Student: The target is a bacterial RidA family protein: MSIHRKAHSGGVGYSLSTSVQGPGELIYVSGVIGTGDTLAEQTGSCFDQIEQALAAHGATLASVVRITSYLTSLDEYGDFSRIRGERFDDDLPSSTAVQVAGLLFDGLIEIDAIAFLPA

The starting minibinder is: SEKQKKMYAILDDKEFKAGVKKAKAEAEAKGEKFSKEQFKKAMRKAGKAYAKRKGLSEKEVLELLEAEFKNSLPEMYAIVMSN

The predicted pose of the binder on its target:
């Protein structure tokens, strides 16, 4: 049995830290901008797009060890946080979320990701 | 996880959020900053009220909240202060 990923126990929808060990592939997913009418819909859209980009490498959201999220408003932060917790469940990535002045295409949220796929 | 589901249930509760927001508004009305320690105090008070409303163990609810104060306080604040 080998352990390729460890996380410091996160509390609320993310891990304080994550680590990876052993041979494998690091996958960098470019920032994706959400689509839909609400922050919740756009957050789900971002994770769907990240999932598709990861599938190209044989990976899933469970492979994600890090995300950074860029929101134009923090008014609905709870919706972002809840969806993040739902999509990653037991494999919580480390996470940063910040408010930004704006996003391309008048997006409400953009997310990038780093994943690790063990060999 | 079950622990995360319980945490989100507390933090997303409308009356829980309203209780914490009320404490912030009261501090600001006095010209005071709403410190990390005042936030934790408000969270504990709202947690006790939450446990009573839901018929849950006060000890269990407070232990859940306390476990995350050290490491997740900014995230908890962001959720509780959101709409």
């Amino acid at each position: 049995m080998s352990i390729h990923r460890k996380a410091h126990s996160g509390g609320v929808g993310y891990s304080l830290s994550t680590s990876v060990q052993g041979p494998g592939e690091l996958i960098y997913v470019s920032g994706v901008i959400g689509t839909g009418d609400t922050l919740a819909e756009q957050t789900g859209s971002c994770f769907d797009q990240i999932e598709q980009a990861l599938a190209a490498h044989g990976a899933t959201l469970a492979s994600v060890v890090r995300i950074t999220s860029y929101l134009t408003s923090l008014d609905e932060y709870g919706d972002f946080s809840r969806i993040r917790g739902e999509r990653f469940d037991d494999d919580l990535p480390s996470s940063t979320a910040v408010q930004v002045a704006g996003l391309l295409f008048d997006g409400l949220i953009e997310i990038d990701a780093i994943a690790f796929l063990p060999a | 996880s079950e622990k995360q589901k319980k945490m989100y249930a507390i933090l997303d509760d409308k009356e829980f959020k309203a209780g914490v927001k009320k404490a912030k508004a009261e501090a600001e009305a006095k010209g005071e900053k709403f410190s990390k320690e005042q936030f934790k105090k408000a969270m504990r008070k709202a947690g006790k009220a939450y446990a009573k409303r839901k018929g849950l163990s006060e000890k269990e609810v407070l232990e859940l909240l306390e476990a995350e104060f050290k490491n997740s306080l900014p995230e908890m604040y962001a959720i509780v202060m959101s709409n």

Tutor: Every structure and binding outcome here comes from computation, and none is measured.

Student: The binder's S82 rests against target E76 and Y77 and hydrogen-bonds to the G78 backbone. Does S82A cost us anything in binding?

Tutor: Yes, predicted binding drops, and the mutant cannot be placed reliably on the target. Alanine lacks the hydroxyl, so the bond to G78 probably matters.

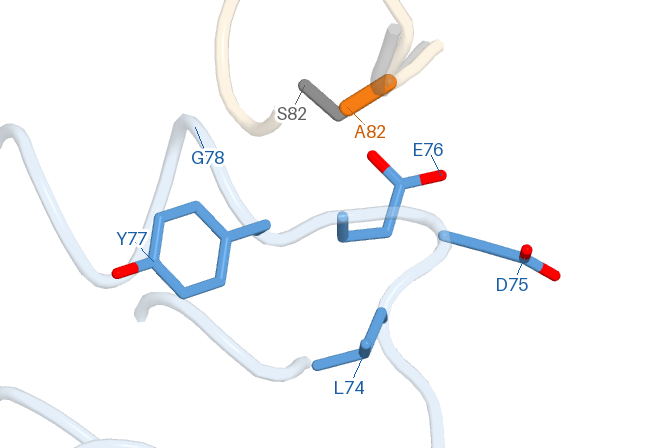
S82A near target E76, Y77 and G78, with the old side chain gray, the new one orange and target residues blue. These views use one predicted model apiece and draw its polar contacts as dashes; the discussion ignores those that don't recur across predictions.

Student: Binder E68 touches target G11 and bonds to its backbone. Would swapping the parent sequence for the E68Q mutant improve our hit?

Tutor: No, it is predicted to be a lateral change. Q68 lies against target G10 and V12, which binder S72 now also reaches, while binder Y8 loses its bond to target G13. These shifts may cancel, and the parent sequence stays.

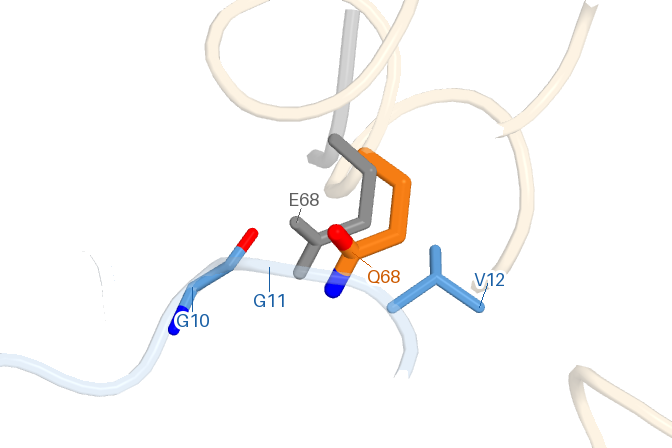
E68Q beside target G10, G11 and V12.

Student: Next to S82, binder N83 pairs backbones with target D75 and hydrogen-bonds to E76. Does S82N+N83R weaken or strengthen binding?

Tutor: It weakens predicted binding, leaving no dependable pose. Longer side chains may fit poorly against this target loop, though neither mutation can be blamed alone.

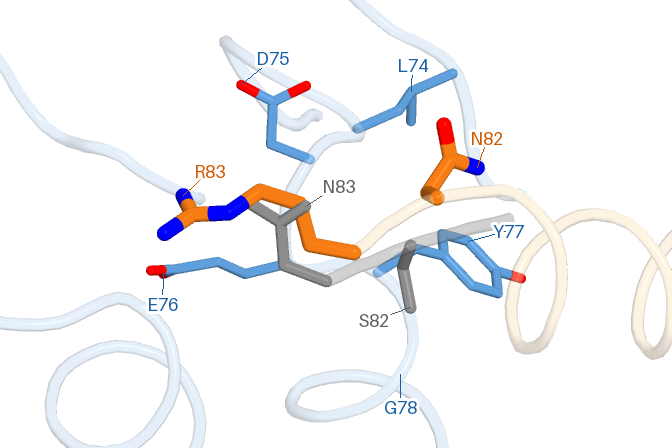
S82N+N83R with target residues L74 through G78.

Student: Binder S1 bonds through its backbone to target D89, and binder D12 only grazes target R82. Is there a cost to S1N+D12L?

Tutor: No, modelled binding holds, though the pair is not kept. N1 retains the bond, and L12 settles against target G78 and R82. Binder S72 gains a bond to target G10 while binder Y8 loses one to G13, perhaps an even trade.

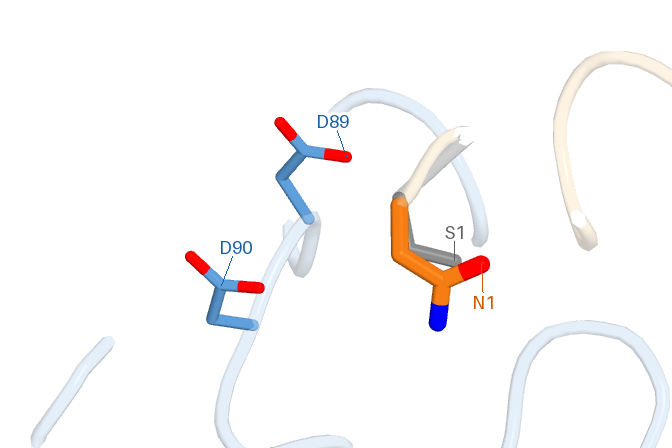
S1N near target D89 and D90.

Student: Binder I79, in helix 4, sits against target Y77, G78 and S81, and E68 meets target G11. Would E68R+I79Y be an improvement?

Tutor: No, a large predicted setback, with no trustworthy placement. Tyrosine may be too bulky against that target helix, but the arginine could also be responsible.

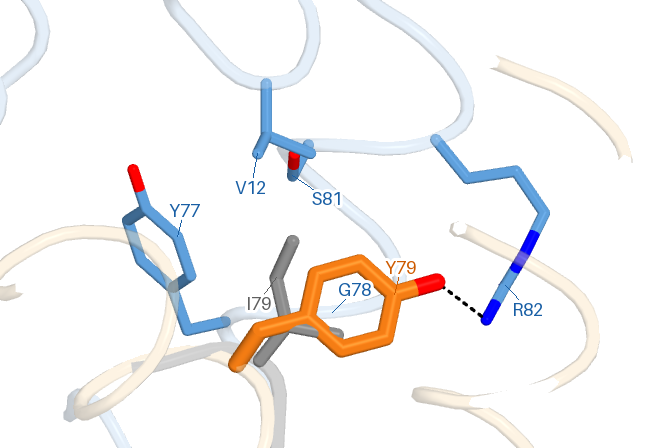
I79Y among target Y77, G78 and S81.

Student: Binder V80 has no stable contact with the target. Does V80W weaken or strengthen binding?

Tutor: It weakens sharply in the prediction, and no clear pose emerges. The contacts don't explain this; perhaps tryptophan disturbs the binder's own packing.

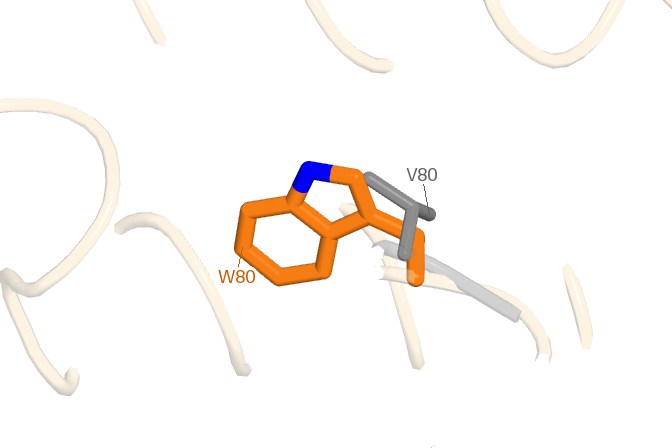
V80W, with no target residue close enough to draw.

Student: In helix 1, binder Y8 lies against target V12, G13, S81 and R82, hydrogen-bonding to G13 and S81. Does Y8Q cost us anything?

Tutor: Yes, binding is expected to fall, and the placement becomes uncertain. Glutamine can form hydrogen bonds, but probably cannot replace a broad ring spanning the target's loop and helix.

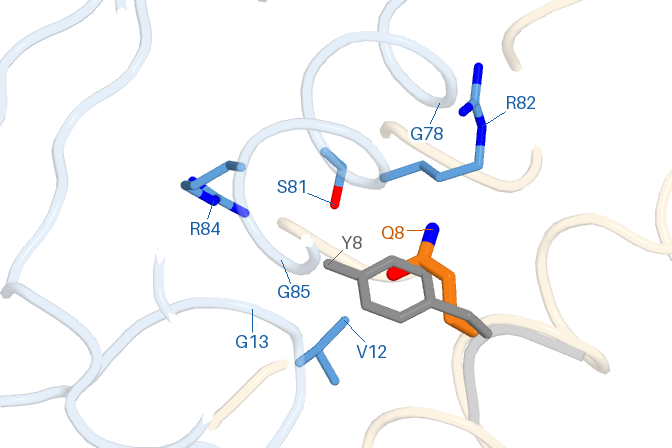
Y8Q with target V12, G13, S81 and R82.

Student: Binder N71 leans on L16 in a target strand. Would the N71I mutant improve on the parent sequence?

Tutor: No, computed binding is about level, so asparagine stays. I71 touches target G10 instead, and binder S72 meets target V12, apparently making up for the lost contact.

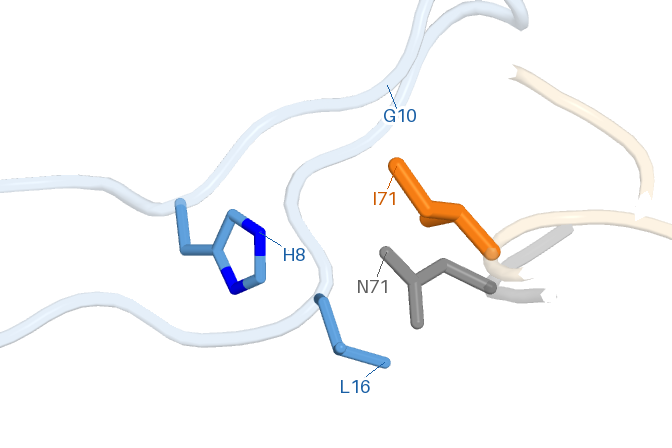
N71I near target H8, G10 and L16.

Student: Binder E75 contacts target V12, Y14 and Y77, hydrogen-bonds to Y77 and S81, and forms a salt bridge with R84. Binder A78 also touches Y77. Which way does E75L+A78E move binding?

Tutor: Far downward in the prediction, with no reliable pose. Leucine cannot make those polar bonds, and glutamate may crowd Y77, but the two effects cannot be separated here.

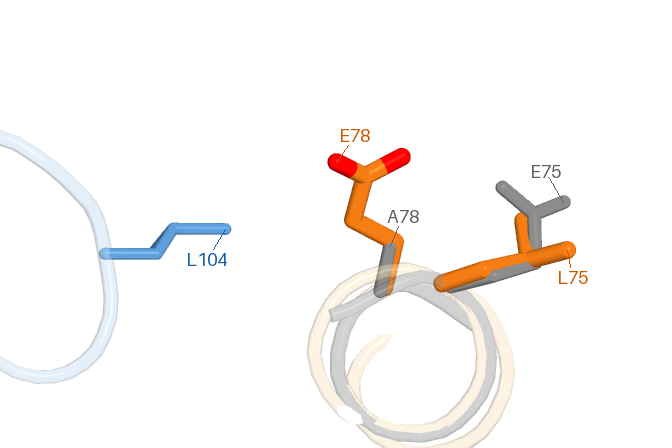
E75L+A78E, with the old binder laid onto the new pose and target L104 drawn.

Student: Binder Q4 and E68 bond to the backbones of target G13 and G11, respectively. Do we lose binding with Q4R+E68A?

Tutor: No, predicted binding rises, and this becomes the parent sequence. R4 bonds to the backbones of target G85, F88 and D89 and rests against G85 and L92. A68 only brushes the target's G10 to V12 loop, but binder N71 and S72 gain contacts there, while S1 releases target D89. Arginine's several donors suit backbone carbonyls at a helix end, and alanine may let the loop settle closer; either could drive the gain.

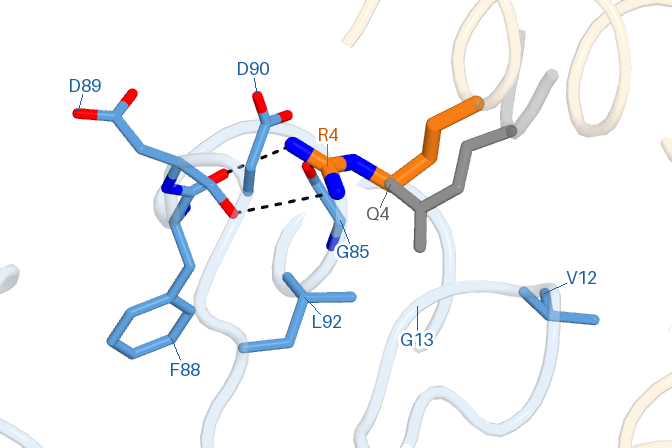
Q4R with target G13, G85, F88, D89 and L92.

Student: In this parent sequence, binder D12 forms a salt bridge with target R82. Would switching to D12V improve our hit?

Tutor: No, it is a severe predicted setback. The valine finds no lasting contact, so it seems to give up the salt bridge for nothing.

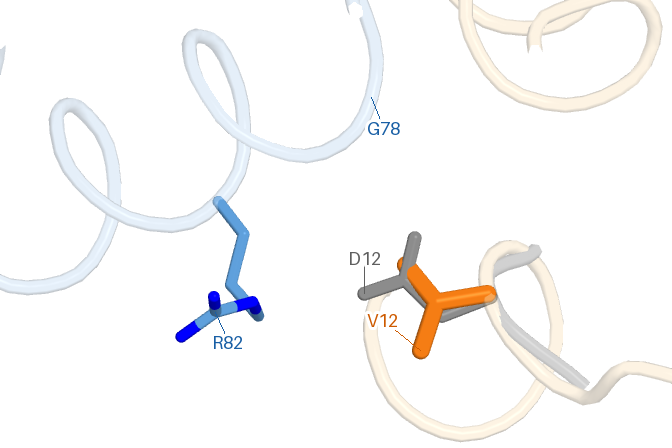
D12V near target G78 and R82.

Student: Binder S1 now bonds through its backbone to target D90. Binder S72 bonds to the backbones of target G10 and G11 and touches V12. Does S1E+S72T weaken or strengthen binding?

Tutor: It weakens modelled binding. E1 brings negative charge near target D89 and D90. T72 touches target H8 and V12 but loses serine's bonds, binder N71 loses its packing, and R4 rearranges. Charge repulsion and crowding by threonine's methyl group are both plausible causes.

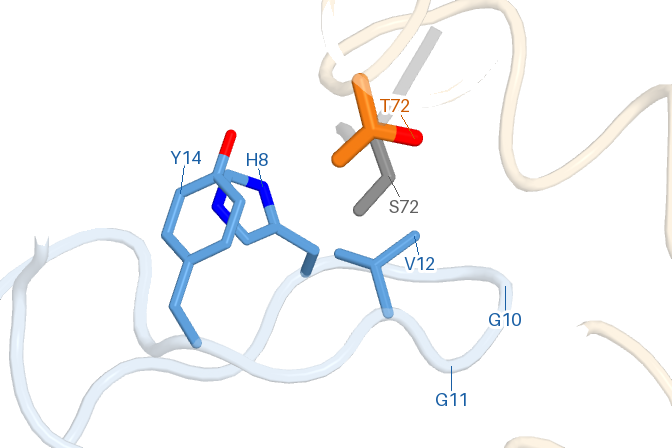
S72T beside target H8, G10, G11 and V12.

Student: Back at binder D12, which pairs with target R82, does D12S carry a cost?

Tutor: Yes, predicted binding declines. Serine makes no consistent contact, and is probably too small to compensate for the missing charge.

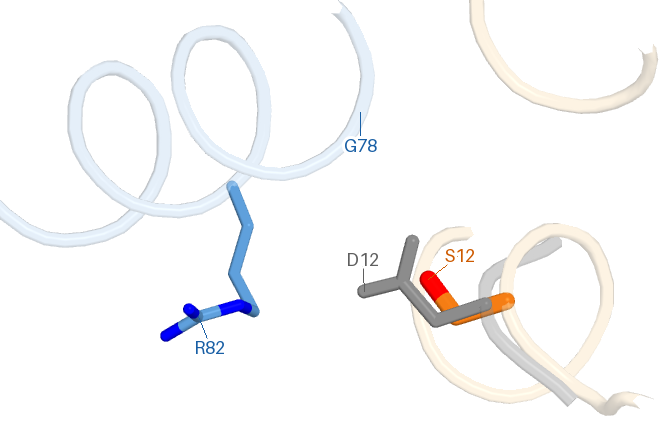
D12S near target G78 and R82.

Student: Binder R4 holds the target backbone at G85, F88 and D89, and binder N71 touches target G10 and L16. Would R4D+N71T serve us better?

Tutor: No, the prediction is a step back. D4 merely touches target G11, T71 keeps only L16, and binder S72 loses its bond to G11. Aspartate cannot donate arginine's hydrogen bonds, which likely hurts, though threonine may contribute.

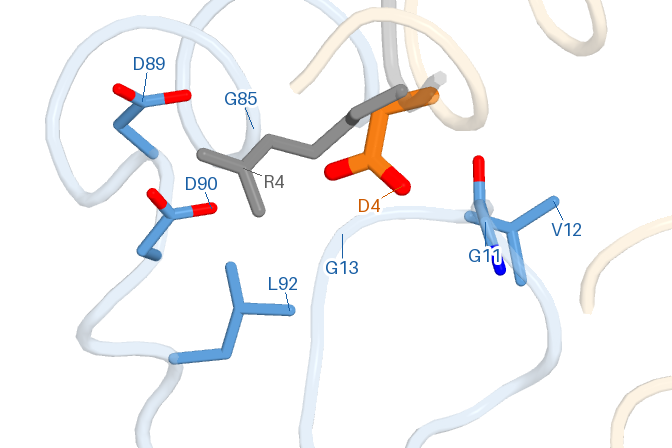
R4D with target G11, G85, D89 and L92.

Student: Does N71L alone, at that same contact with target G10 and L16, weaken or strengthen binding?

Tutor: It is expected to weaken it. L71 shifts to target H8 and S9, and binder S72 loses contacts with target G11 and V12. Isoleucine was tolerated in the earlier parent sequence, so shape and context seem more important than hydrophobicity.

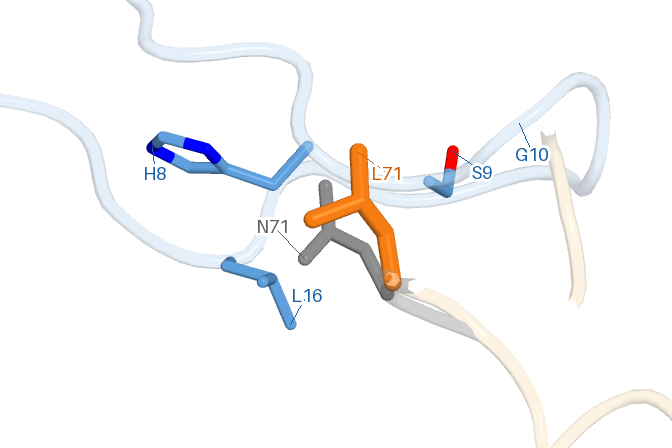
N71L among target H8, S9, G10 and L16.

Student: Binder D12 has its bridge to target R82, while binder K36, in helix 3, has no regular target contact. Does D12L+K36D cost us binding?

Tutor: No, it gains predicted binding and becomes the parent sequence. L12 lies against target G78 and R82, binder N83 adds packing with target D75, and D36 still has no partner on the target. Leucine may reach a surface that valine and serine cannot. Still, S1N+D12L was neutral, so K36D or the changed parent sequence may share the credit.

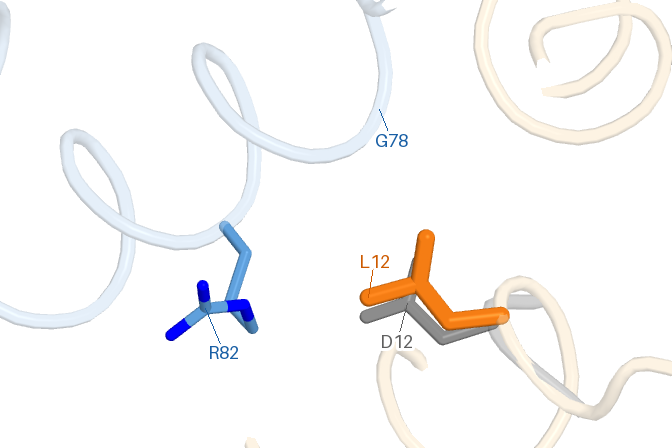
D12L near target G78 and R82.

Student: Binder S72 now bonds to the backbones of target G10, G11 and V12. Would trading the parent sequence for S72G improve our hit?

Tutor: Yes, it is a predicted improvement, and it is carried forward. G72 keeps only the backbone-to-backbone bond with G10, while binder N71 gains a bond to the target S9 backbone. Removing the side chain may let this loop fit more snugly, outweighing the lost hydroxyl.

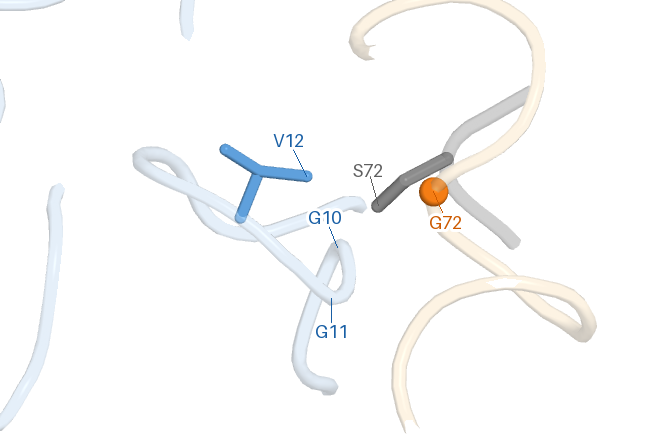
S72G beside target G10, G11 and V12.

Student: Binder E75 still bonds to target Y77 and S81 and pairs with R84. Does E75R weaken or strengthen binding?

Tutor: It greatly weakens computed binding. R75 still lies against target V12, Y14 and Y77, but the hydrogen bonds and salt bridge vanish, and binder Y8 loses some packing. With target R84 nearby, this site appears to need a negative charge.

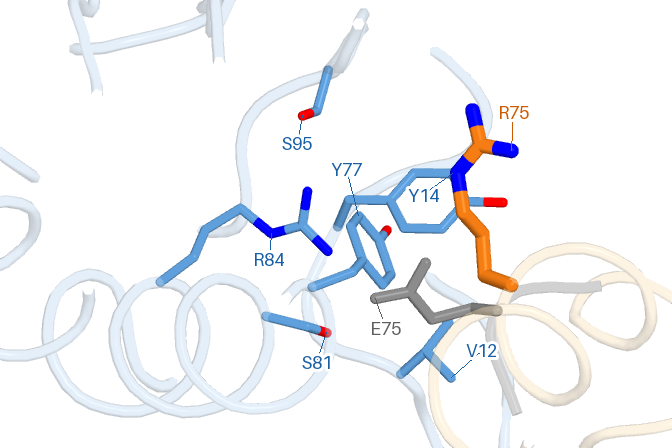
E75R among target V12, Y14, Y77, S81 and R84.

Student: Which design comes out best overall?

Tutor: The one carrying Q4R+D12L+K36D+E68A+S72G. It is predicted to bind far better than the start, with a confidently modelled interface. Its sequence is: SEKRKKMYAILLDKEFKAGVKKAKAEAEAKGEKFSDEQFKKAMRKAGKAYAKRKGLSEKEVLELLEAAFKNGLPEMYAIVMSN

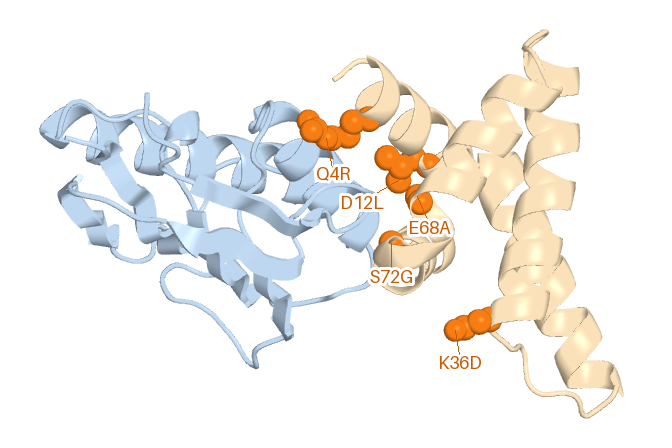
The final complex, with the target pale blue, the binder pale orange and side chains that differ from the start as orange spheres.

Student: So what does this target want from a binder?

Tutor: The predictions favor two binder helices gripping the target's glycine-rich G10 to Y14 loop and its Y77 to G85 helix. On binder helix 1, that means arginine at 4 to bond to exposed backbone, tyrosine at 8 to span loop and helix, and leucine at 12 to cover target G78 and R82, although the gains at 4 and 12 each came with a second mutation.

On binder helix 4, they favor glutamate at 75 for target Y77, S81 and R84, with compact A78 and I79 against Y77. Near the target's glycine-rich loop, the preferred binder residues are small: alanine at 68, asparagine at 71 and glycine at 72. The binder's tail fares best with S82 and N83 bonding to target G78 and D75.

They disfavor reversing the charge at binder position 75, removing the ring at 8 or the hydroxyl at 82, short uncharged side chains at 12, leucine at 71 and tryptophan at 80. Paired mutations also suggest, less firmly, avoiding acids at 1 and 4 and extra bulk at 72, 78 and 79.